# Tuning an antibody Fv against a putative addiction module antidote protein

The target is a putative addiction module antidote protein from Pseudomonadota.

Target sequence: MKKEKFSRLDPAEFLETEEEMRLYLQITLEENGIKSFQRALGTVARARGMNELAEKTGLGRQNLYKALTEEANPKIETISKVVEALGMKLTVSA

Starting Fv, numbered sequentially along each chain: VH: QVQLVESGGGLVKPGGSLRLSCVSSGFDVSYNNMSWVRQAPGGGLEWVANIYAEDNDKYYVDSVKGRFTSSRDNTKNSLFLQLNSLRAEDTGIYYCTRRKPGEDNWGQGTLVTVSS VL: DVVLTQSPLSLPVILGQPASISCRSSQSLVNFIGITLLNWFQQRPGQSPRRLIYKASKRASGVPERFSGSGSGTDFTLEISRVEAEDVGIYYCMQNLYQPYTFGQGTKVEIK

A model of the two together, with the target as the first chain:
């Protein structure tokens, strides 16, 4: 029988500062890919405050939550709005 | 103001059941990680259950798994813990708490006594 | 499970003097972005536990400056710079990196 006690990383337990959130997002994208990054944005949004983020992005709280799961296929515009509402920028590097 | 109030404790015989409630205010239970923690009569603290806001997933410590079930009612901003097949070692004060860095929110606890 | 071992388990103190409690973890409590997930709780007689310190060294909101935490990896210390009467109670270290989250055995602080 599989037990639910596998160590579950929940960054909401420790994410407090903008730098911690940025590091978490950056490392997740670099190591685990875009779908994991999508979920990590949801985790950061929850840690930062879902009401504030919904207000800044113009999205309802439930729509924001649903958009930021691994299973969702949000538009890049939605992702960009969330990243900017968190005080960050999407960039590309060579 | 954040407030958490536990209720539903009491005296019960081994094998019995209780349902604990945690009524919350000052924050939205649906967007916060919540926990149940218990304290044995000798003072030992044990983290019993974690409830994750992200996906409503739940973790239970092995000693209670299969016997305890936690749930939320977001319309009442409440958390529940169903205690089944109770044993003497489940005796203690049960607290609900919100998990958030730098802020510590615990209820006053509710006493569960399991005795013949 | 992560085991936290506190020392001492009983700590008689003198008002106005410093006090120190140690906590040792069976494994490192540093996560993948360098945050140490060790906490200190205080429980005054008849009250619920109260977080004093989180992330090994940060004071929780409303905690007096006389409380400080230090250490990293596996060895941690809670210090009270000048003990006051209200500091009587039981102090616990707690880790929240690995499930199940675990507590130390507790250190009972009482006035001599």
């Amino acid at each position: 029988m599989k037990k639910e006690k596998f160590s579950r990383l929940d960054p909401a337990e420790f994410l407090e500062t903008e730098e911690e959130m940025r590091l978490y997002l950056q490392i997740t994208l670099e190591e685990n890919g875009i779908k994991s990054f999508q979920r990590a944005l949801g985790t950061v949004a929850r840690a930062r405050g879902m009401n504030e983020l919904a207000e800044k992005t113009g999205l309802g709280r439930q729509n924001l939550y649903k958009a930021l799961t691994e299973e969702a296929n949000p538009k890049i515009e939605t992702i960009s709005k969330v990243v900017e509402a968190l005080g960050m920028k999407l960039t590309v590097s060579a | 103001q954040v407030q958490l109030v536990e209720s539903g404790g009491g005296l019960v015989k081994p094998g019995g059941s209780l349902r604990l409630s945690c009524v919350s205010s000052g924050f939205d239970v649906s967007y916060n990680n919540m926990s149940w923690v218990r304290q044995a009569p000798g003072g030992g603290l044990e983290w019993v259950a974690n409830i994750y806001a992200e996906d409503n997933d739940k973790y239970y410590v092995d000693s209670v798994k299969g016997r305890f079930t936690s749930s939320r009612d977001n319309t009442k901003n409440s958390l529940f813990l169903q205690l089944n097949s109770l044993r003497a070692e489940d005796t203690g004060i049960y607290y609900c708490t919100r998990r958030k860095p730098g802020e510590d929110n615990w209820g006053q606890g509710t006493l569960v006594t399991v005795s013949s | 499970d992560v085991v936290l071992t506190q020392s001492p388990l009983s700590l008689p103190v003198i008002l106005g003097q410093p006090a120190s409690i140690s906590c040792r973890s069976s494994q490192s409590l540093v996560n993948f972005i360098g945050i140490t997930l060790l906490n200190w709780f205080q429980q005054r007689p008849g009250q619920s536990p109260r977080r004093l310190i989180y992330k090994a060294s940060k004071r929780a909101s409303g905690v007096p400056e006389r409380f400080s935490g230090s250490g990293s990896g596996t060895d941690f210390t809670l210090e009270i710079s000048r003990v006051e009467a209200e500091d009587v109670g039981i102090y616990y270290c707690m880790q929240n990196l690995y499930q199940p989250y675990t507590f130390g055995q507790g250190t009972k602080v009482e006035i001599k």

All structures and binding effects described here are computed, not measured.

## The heavy loops around target Arg8 to Glu16

Trial 1 combines heavy p.Asn33Tyr, p.Ala53Lys and p.Arg99Lys with light p.Asn96Arg, and predicted binding is reduced. Heavy position 33 in CDR-H1 loses its hydrogen bond to target Asp10, and heavy Lys99 in CDR-H3 fails to keep arginine's salt bridge to target Glu13. Light Arg96 pairs with that glutamate instead, but the pose shifts and other salt bridges break. The starting Fv remains the working design.

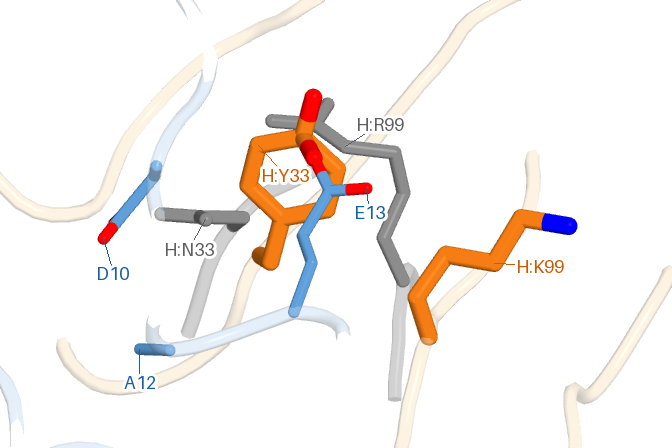
Heavy p.Asn33Tyr and p.Arg99Lys near target Asp10 and Glu13, with old side chains gray, new ones orange and target residues blue. These views use one predicted model apiece and draw its polar contacts as dashes; the description keeps to bonds found in a majority of the models.

Trial 2 makes heavy p.Tyr52Trp, p.Asp57Lys and p.Tyr59Glu with light p.Asn31Ile. Predicted binding is essentially unchanged, and none is kept. In CDR-H2, heavy Trp52 covers target Arg8 and Asp10 as tyrosine does, while the charge reversal at heavy position 57 removes a salt bridge to that arginine. New packing of light Ile31 against target Phe14 may offset the loss.

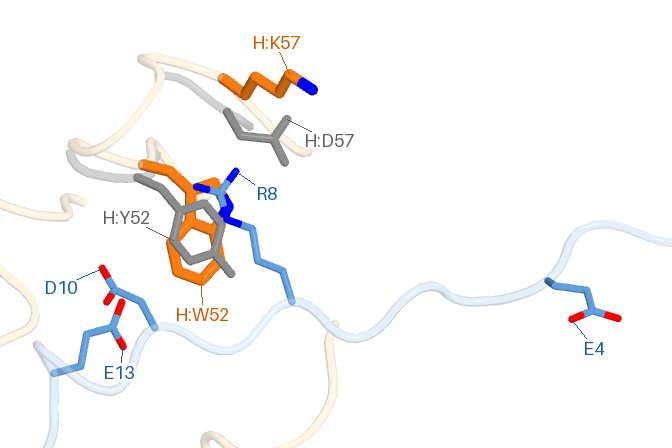
Heavy p.Tyr52Trp and p.Asp57Lys beside target Arg8 and Asp10.

Trial 3 pairs heavy p.Tyr59Leu with heavy p.Pro101Lys, and the modelled interaction gets stronger. Heavy Leu59 rests against target Arg8, where tyrosine has no lasting contact. In CDR-H3, heavy Lys101 adds hydrogen bonds to the backbone of target Leu15 and Ala47, which proline cannot donate. Either change could account for the gain, and both enter the working design.

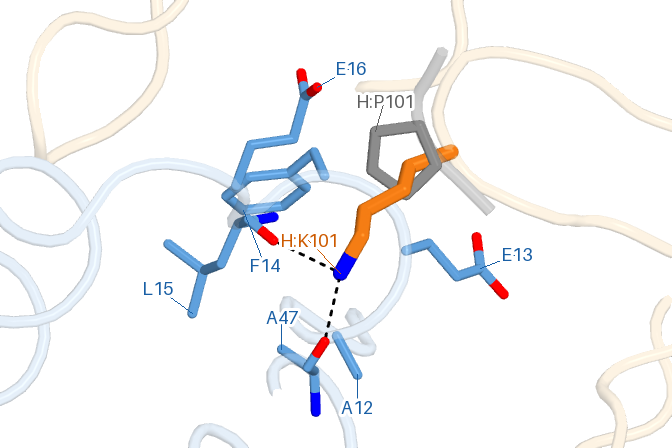
Heavy p.Pro101Lys among target Glu13, Leu15 and Ala47.

Trial 4 tries the reversion heavy p.Lys101Pro with light p.Phe32Ile. Predicted binding is reduced, so both are dropped. The lysine's hydrogen bonds disappear. In CDR-L1, light Phe32 lies against target Tyr24 and Ile27, whereas the smaller isoleucine only grazes the latter. This trial cannot separate the two losses.

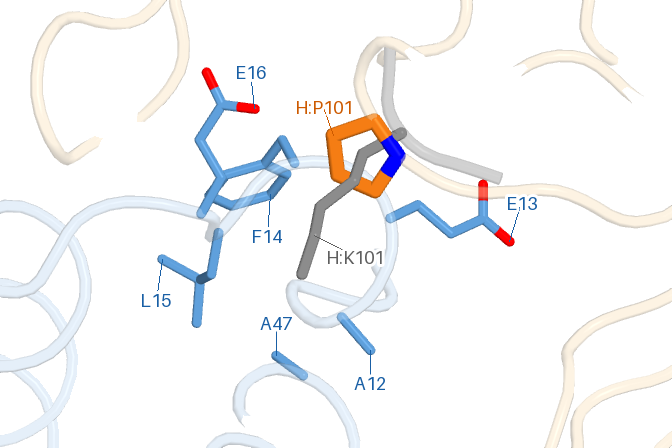
Heavy p.Lys101Pro among target Glu13, Leu15 and Ala47.

## CDR-H2 and CDR-L1 against the target helices

Trial 5 introduces heavy p.Ala53Pro, p.Glu54Tyr and p.Lys100Leu with light p.Asn31Phe, and predicted binding is improved. Heavy position 54 trades salt bridges with target Arg8, Arg39 and Arg46 for a ring lying against target Arg46, Met50, Arg61 and Tyr65. Light Asn31 only brushes target Phe14, but phenylalanine settles among target Leu9, Pro11, Phe14 and Tyr24. Heavy Pro53 and Leu100 make marginal contact. Burial of nonpolar surface by the new rings is a plausible cause, though neither is tested alone. All four mutations join the working design.

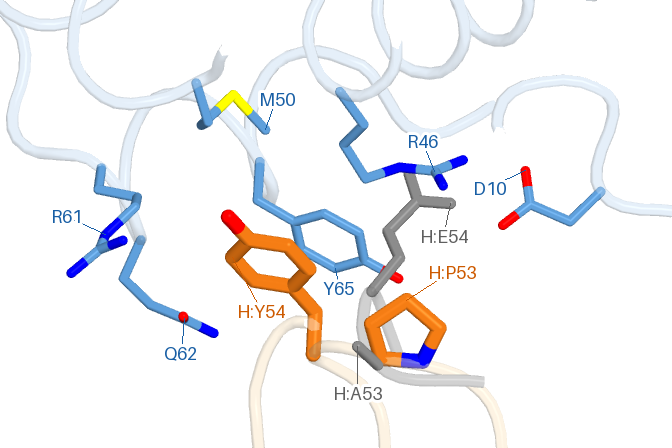
Heavy p.Glu54Tyr and p.Ala53Pro near target Arg46, Met50 and Tyr65, with the old binder superposed on the new pose.

With heavy p.Tyr31Gln and p.Tyr52Glu, trial 6 weakens the modelled interaction and is set aside. Heavy Tyr52 covers target Arg8 and Asp10 and hydrogen-bonds to the arginine's backbone. Glutamate instead puts negative charge near target Asp10 and Glu13, which probably repel it. In CDR-H1, heavy Gln31 also gives up the packing against target Arg61.

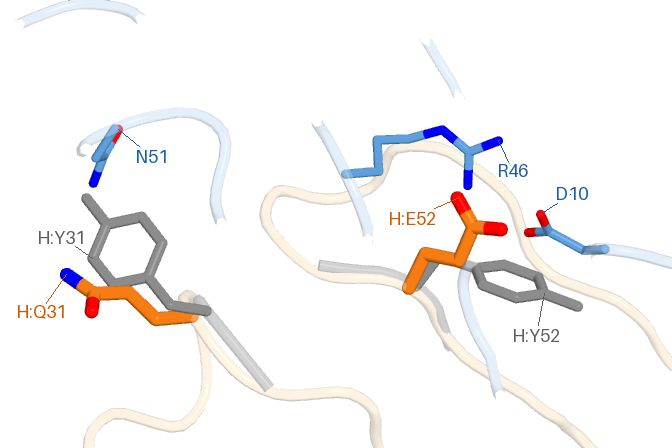
Heavy p.Tyr52Glu and p.Tyr31Gln near target Asp10 and Asn51, with the old binder superposed on the new pose.

Trial 7 brings heavy p.Pro53Phe and p.Asp55Gly together with light p.Phe31Trp and p.Ile35Phe. Predicted binding is greatly reduced, and the working design stands. Glycine removes heavy Asp55's salt bridge to target Arg8 and hydrogen bond to target Tyr65. Heavy Phe53 meets target Arg46 and Tyr65 while heavy Tyr54 loses most of its packing, suggesting that the neighbouring rings compete. The larger light-chain residues keep most existing contacts.

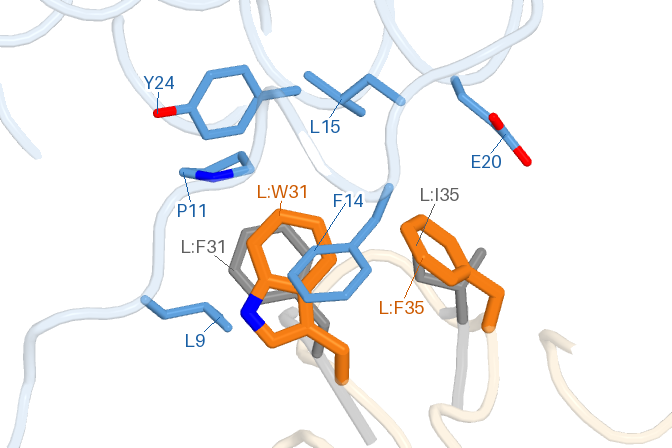
Light p.Phe31Trp and p.Ile35Phe near target Leu9, Phe14, Glu20 and Tyr24.

## CDR-H3 and the target backbone

Trial 8 tests heavy p.Asp57Tyr and p.Lys101Phe. The modelled interaction gets weaker, and neither is retained. Heavy Tyr57 exchanges the salt bridge to target Arg8 for packing and a hydrogen bond to target Lys5. Heavy Phe101 still lies against target Leu15 and Glu16, but loses the hydrogen bonds to the backbone of target Ala12, Leu15 and Ala47. The added bulk apparently does not repay the lost polar contacts.

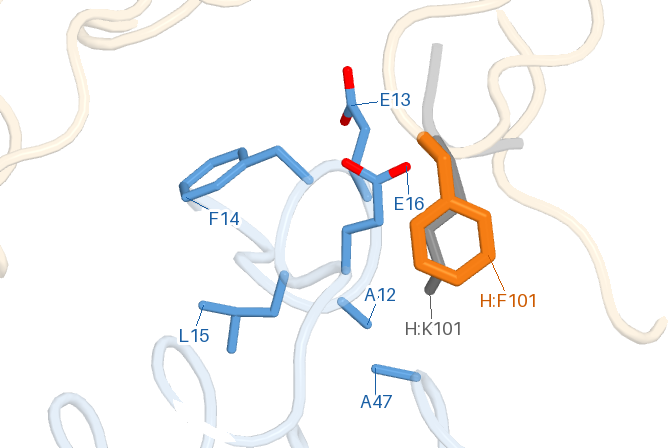
Heavy p.Lys101Phe beside target Leu15, Glu16 and Ala47.

In trial 9, heavy p.Lys101Asn accompanies light p.Phe31Leu, p.Phe32Ser and p.Leu97Val. Predicted binding falls sharply, and the set is discarded. Heavy Asn101 still bonds to the target backbone, but light Leu31 holds only target Phe14, and light Ser32 lets go of target Tyr24 and Ile27. Uncovering this hydrophobic patch is probably a large part of the cost.

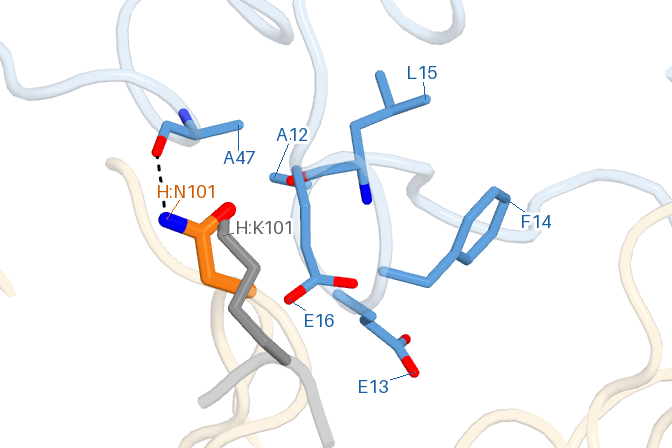
Heavy p.Lys101Asn beside target Ala12, Glu13 and Ala47.

Trial 10 makes heavy p.Ser30Arg and p.Lys101Pro, leaving predicted binding about the same and the working design in place. Heavy Arg30 in CDR-H1 merely skims target Gln62. Heavy Pro101 replaces lysine's hydrogen bonds with packing against target Glu13, Phe14 and Glu16. Unless the arginine compensates, those bonds are dispensable here, which hints that light p.Phe32Ile matters in trial 4.

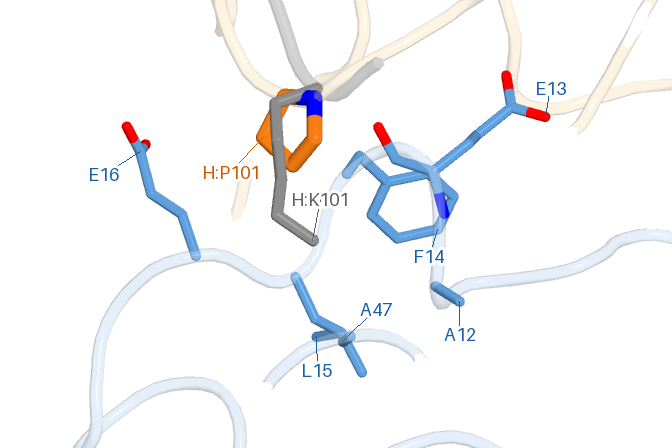
Heavy p.Lys101Pro beside target Glu13, Phe14 and Glu16.

Trial 11 combines heavy p.Tyr52Gly, p.Tyr54Phe and p.Lys101Asp with light p.Phe32Ile. The modelled interaction gets much weaker, and nothing carries forward. CDR-H2 loses much of its hold: heavy Gly52 leaves target Arg8 and Asp10, heavy Phe54 keeps only target Tyr65, and heavy Asp55 loses its partners. Heavy Asp101 also brings an acid to an already acidic stretch of the target. Here light Ile32 preserves phenylalanine's contacts.

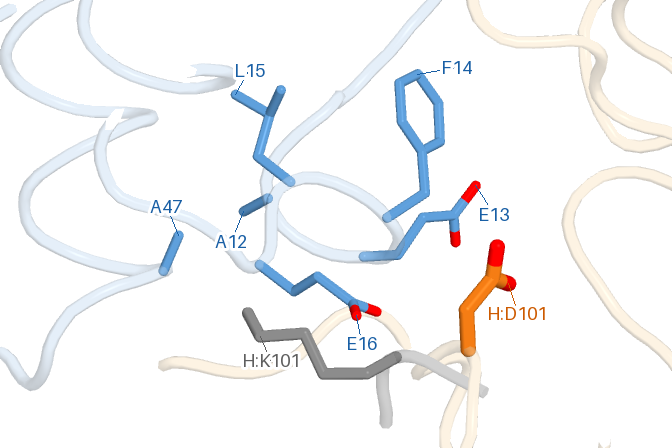
Heavy p.Lys101Asp beside target Glu13, Phe14 and Glu16.

## Both chains around target Phe14, its acidic neighbours and Tyr65

Trial 12 applies light p.Phe31Trp and p.Tyr54Gly, and predicted binding is about level, so neither is adopted. Light Trp31 covers the same hydrophobic patch as phenylalanine. Light Gly54, in the framework, loses tyrosine's hydrogen bond and packing with target Glu16. Heavy-chain contacts also rearrange, and a salt bridge from heavy Asp28 to target Arg61 may help balance the losses.

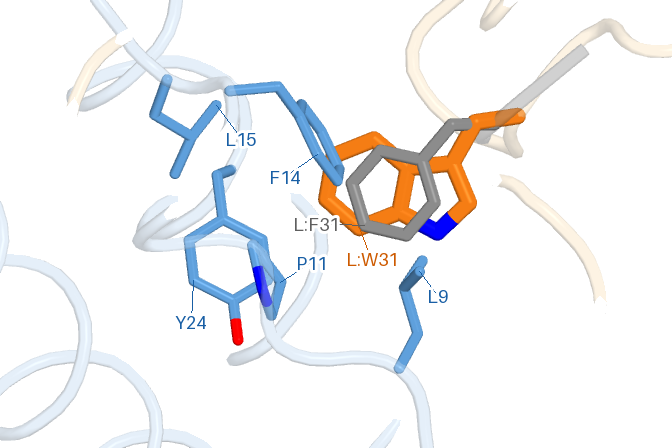
Light p.Phe31Trp among target Leu9, Pro11, Phe14 and Tyr24.

Heavy p.Asn33Arg and light p.Ile35Arg make up trial 13, which greatly reduces predicted binding and is rejected. In the working design, heavy Asn33 hydrogen-bonds to target Asp10, and light Ile35 sits against target Phe14 and Glu20. Arginines may be too long for these sites despite the nearby acids, but the variant cannot be placed reliably, so its contacts offer no explanation.

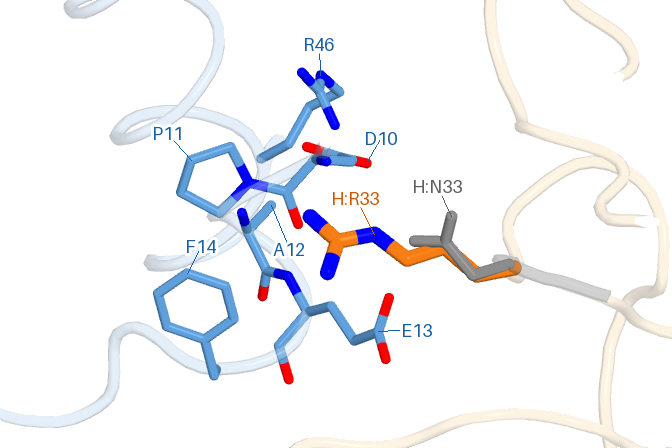
Heavy p.Asn33Arg near target Asp10 and Glu13, with the variant superposed on the working design's pose.

Trial 14 joins heavy p.Tyr31Phe and p.Tyr54Phe to light p.Phe32Arg and p.Leu37Ala. The modelled interaction is far weaker, and the working design stays. The mutated sites explain little, since all still touch the target, and light Arg32 even adds a salt bridge to target Glu31. The cost may be indirect, as heavy Asn33 loses its bond to target Asp10 and heavy Tyr52 releases target Arg8.

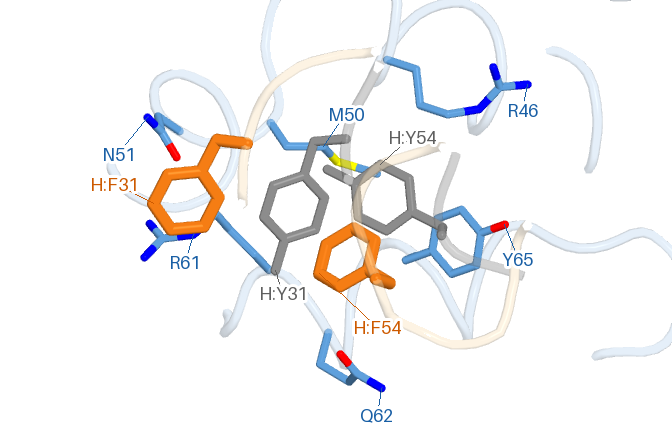
Heavy p.Tyr54Phe and p.Tyr31Phe near target Met50, Arg61 and Tyr65.

Trial 15 makes heavy p.Tyr52His and p.Asp57Glu with light p.Tyr54Glu and p.Asn96Lys. Predicted binding is much reduced, and all are dropped. Heavy Glu57 keeps the salt bridge to target Arg8, and light Lys96 in CDR-L3 forms one with target Glu13. However, heavy His52 scarcely reaches target Arg8 and Asp10, and light Glu54 faces target Glu16 with a like charge in place of a hydrogen bond. Lost packing and repulsion probably dominate.

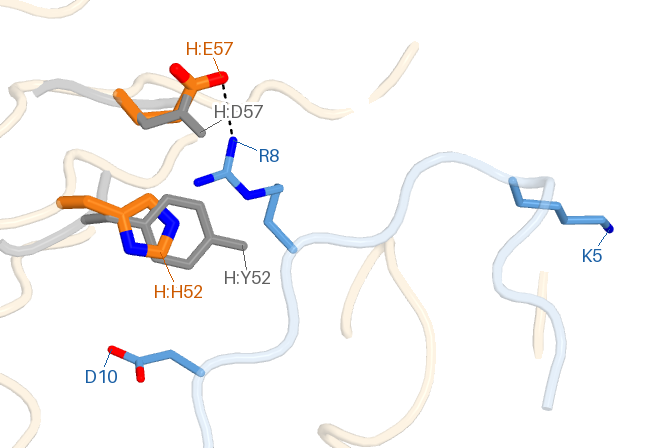
Heavy p.Tyr52His and p.Asp57Glu near target Lys5, Arg8 and Asp10.

Trial 16 pairs heavy p.Arg99His with light p.Ile35Tyr. The modelled interaction weakens greatly, and neither is kept. Light Tyr35 preserves isoleucine's packing and adds a hydrogen bond to target Glu20, but the shorter, mostly neutral heavy His99 loses the salt bridge to target Glu13. That loss is a likely cause, although bulk at light position 35 may contribute, since every variant enlarging it fares poorly.

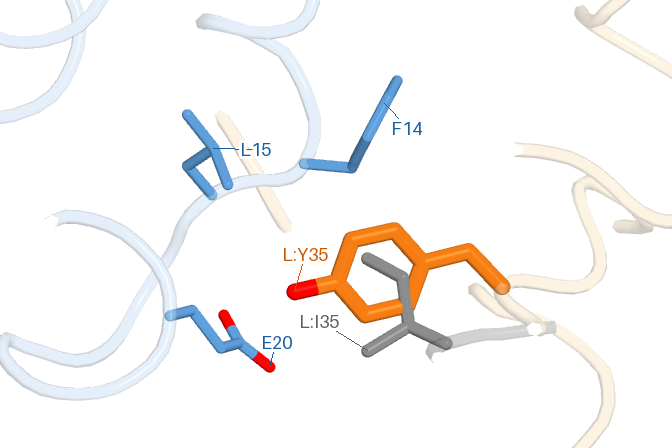
Light p.Ile35Tyr beside target Phe14, Leu15 and Glu20.

## The whole interface

The best design is the one from trial 5, carrying heavy p.Ala53Pro, p.Glu54Tyr, p.Tyr59Leu, p.Lys100Leu and p.Pro101Lys with light p.Asn31Phe. Its predicted binding is greatly improved over the start, and its interface is modelled with moderate confidence.

Final Fv: VH: QVQLVESGGGLVKPGGSLRLSCVSSGFDVSYNNMSWVRQAPGGGLEWVANIYPYDNDKLYVDSVKGRFTSSRDNTKNSLFLQLNSLRAEDTGIYYCTRRLKGEDNWGQGTLVTVSS VL: DVVLTQSPLSLPVILGQPASISCRSSQSLVFFIGITLLNWFQQRPGQSPRRLIYKASKRASGVPERFSGSGSGTDFTLEISRVEAEDVGIYYCMQNLYQPYTFGQGTKVEIK

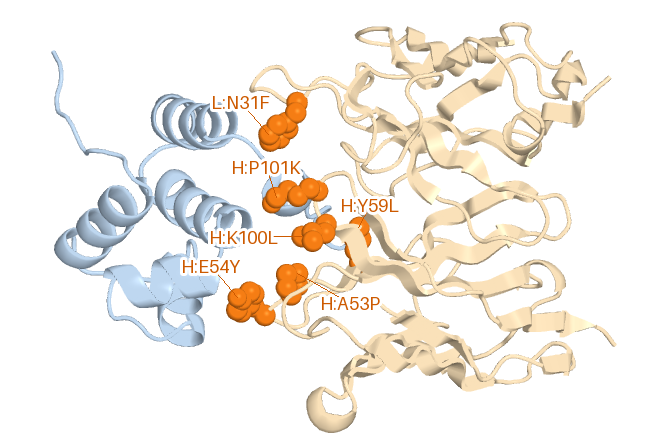
The final complex, with the target pale blue, the binder pale orange and side chains that differ from the start as orange spheres.

Because mutations are always tested in groups, preferences at single positions are inferences. The predictions favor aromatic side chains at light positions 31 and 32, over target Leu9, Pro11, Phe14, Tyr24 and Ile27, with a compact hydrophobic residue at light position 35. They also favor heavy Tyr52 across target Arg8 and Asp10, and heavy Tyr54 against target Arg46, Met50, Arg61 and Tyr65.

Around these rings, the favored polar pairings are heavy Asp55 and Asp57 with target Arg8, heavy Asn33 with target Asp10, and heavy Arg99 with target Glu13. Lysine at heavy position 101 suits the target backbone, though proline appears tolerable. The predictions argue against shrinking heavy Tyr52 or the CDR-L1 rings, enlarging heavy Asn33 or light Ile35, and placing acids beside target Asp10, Glu13 or Glu16.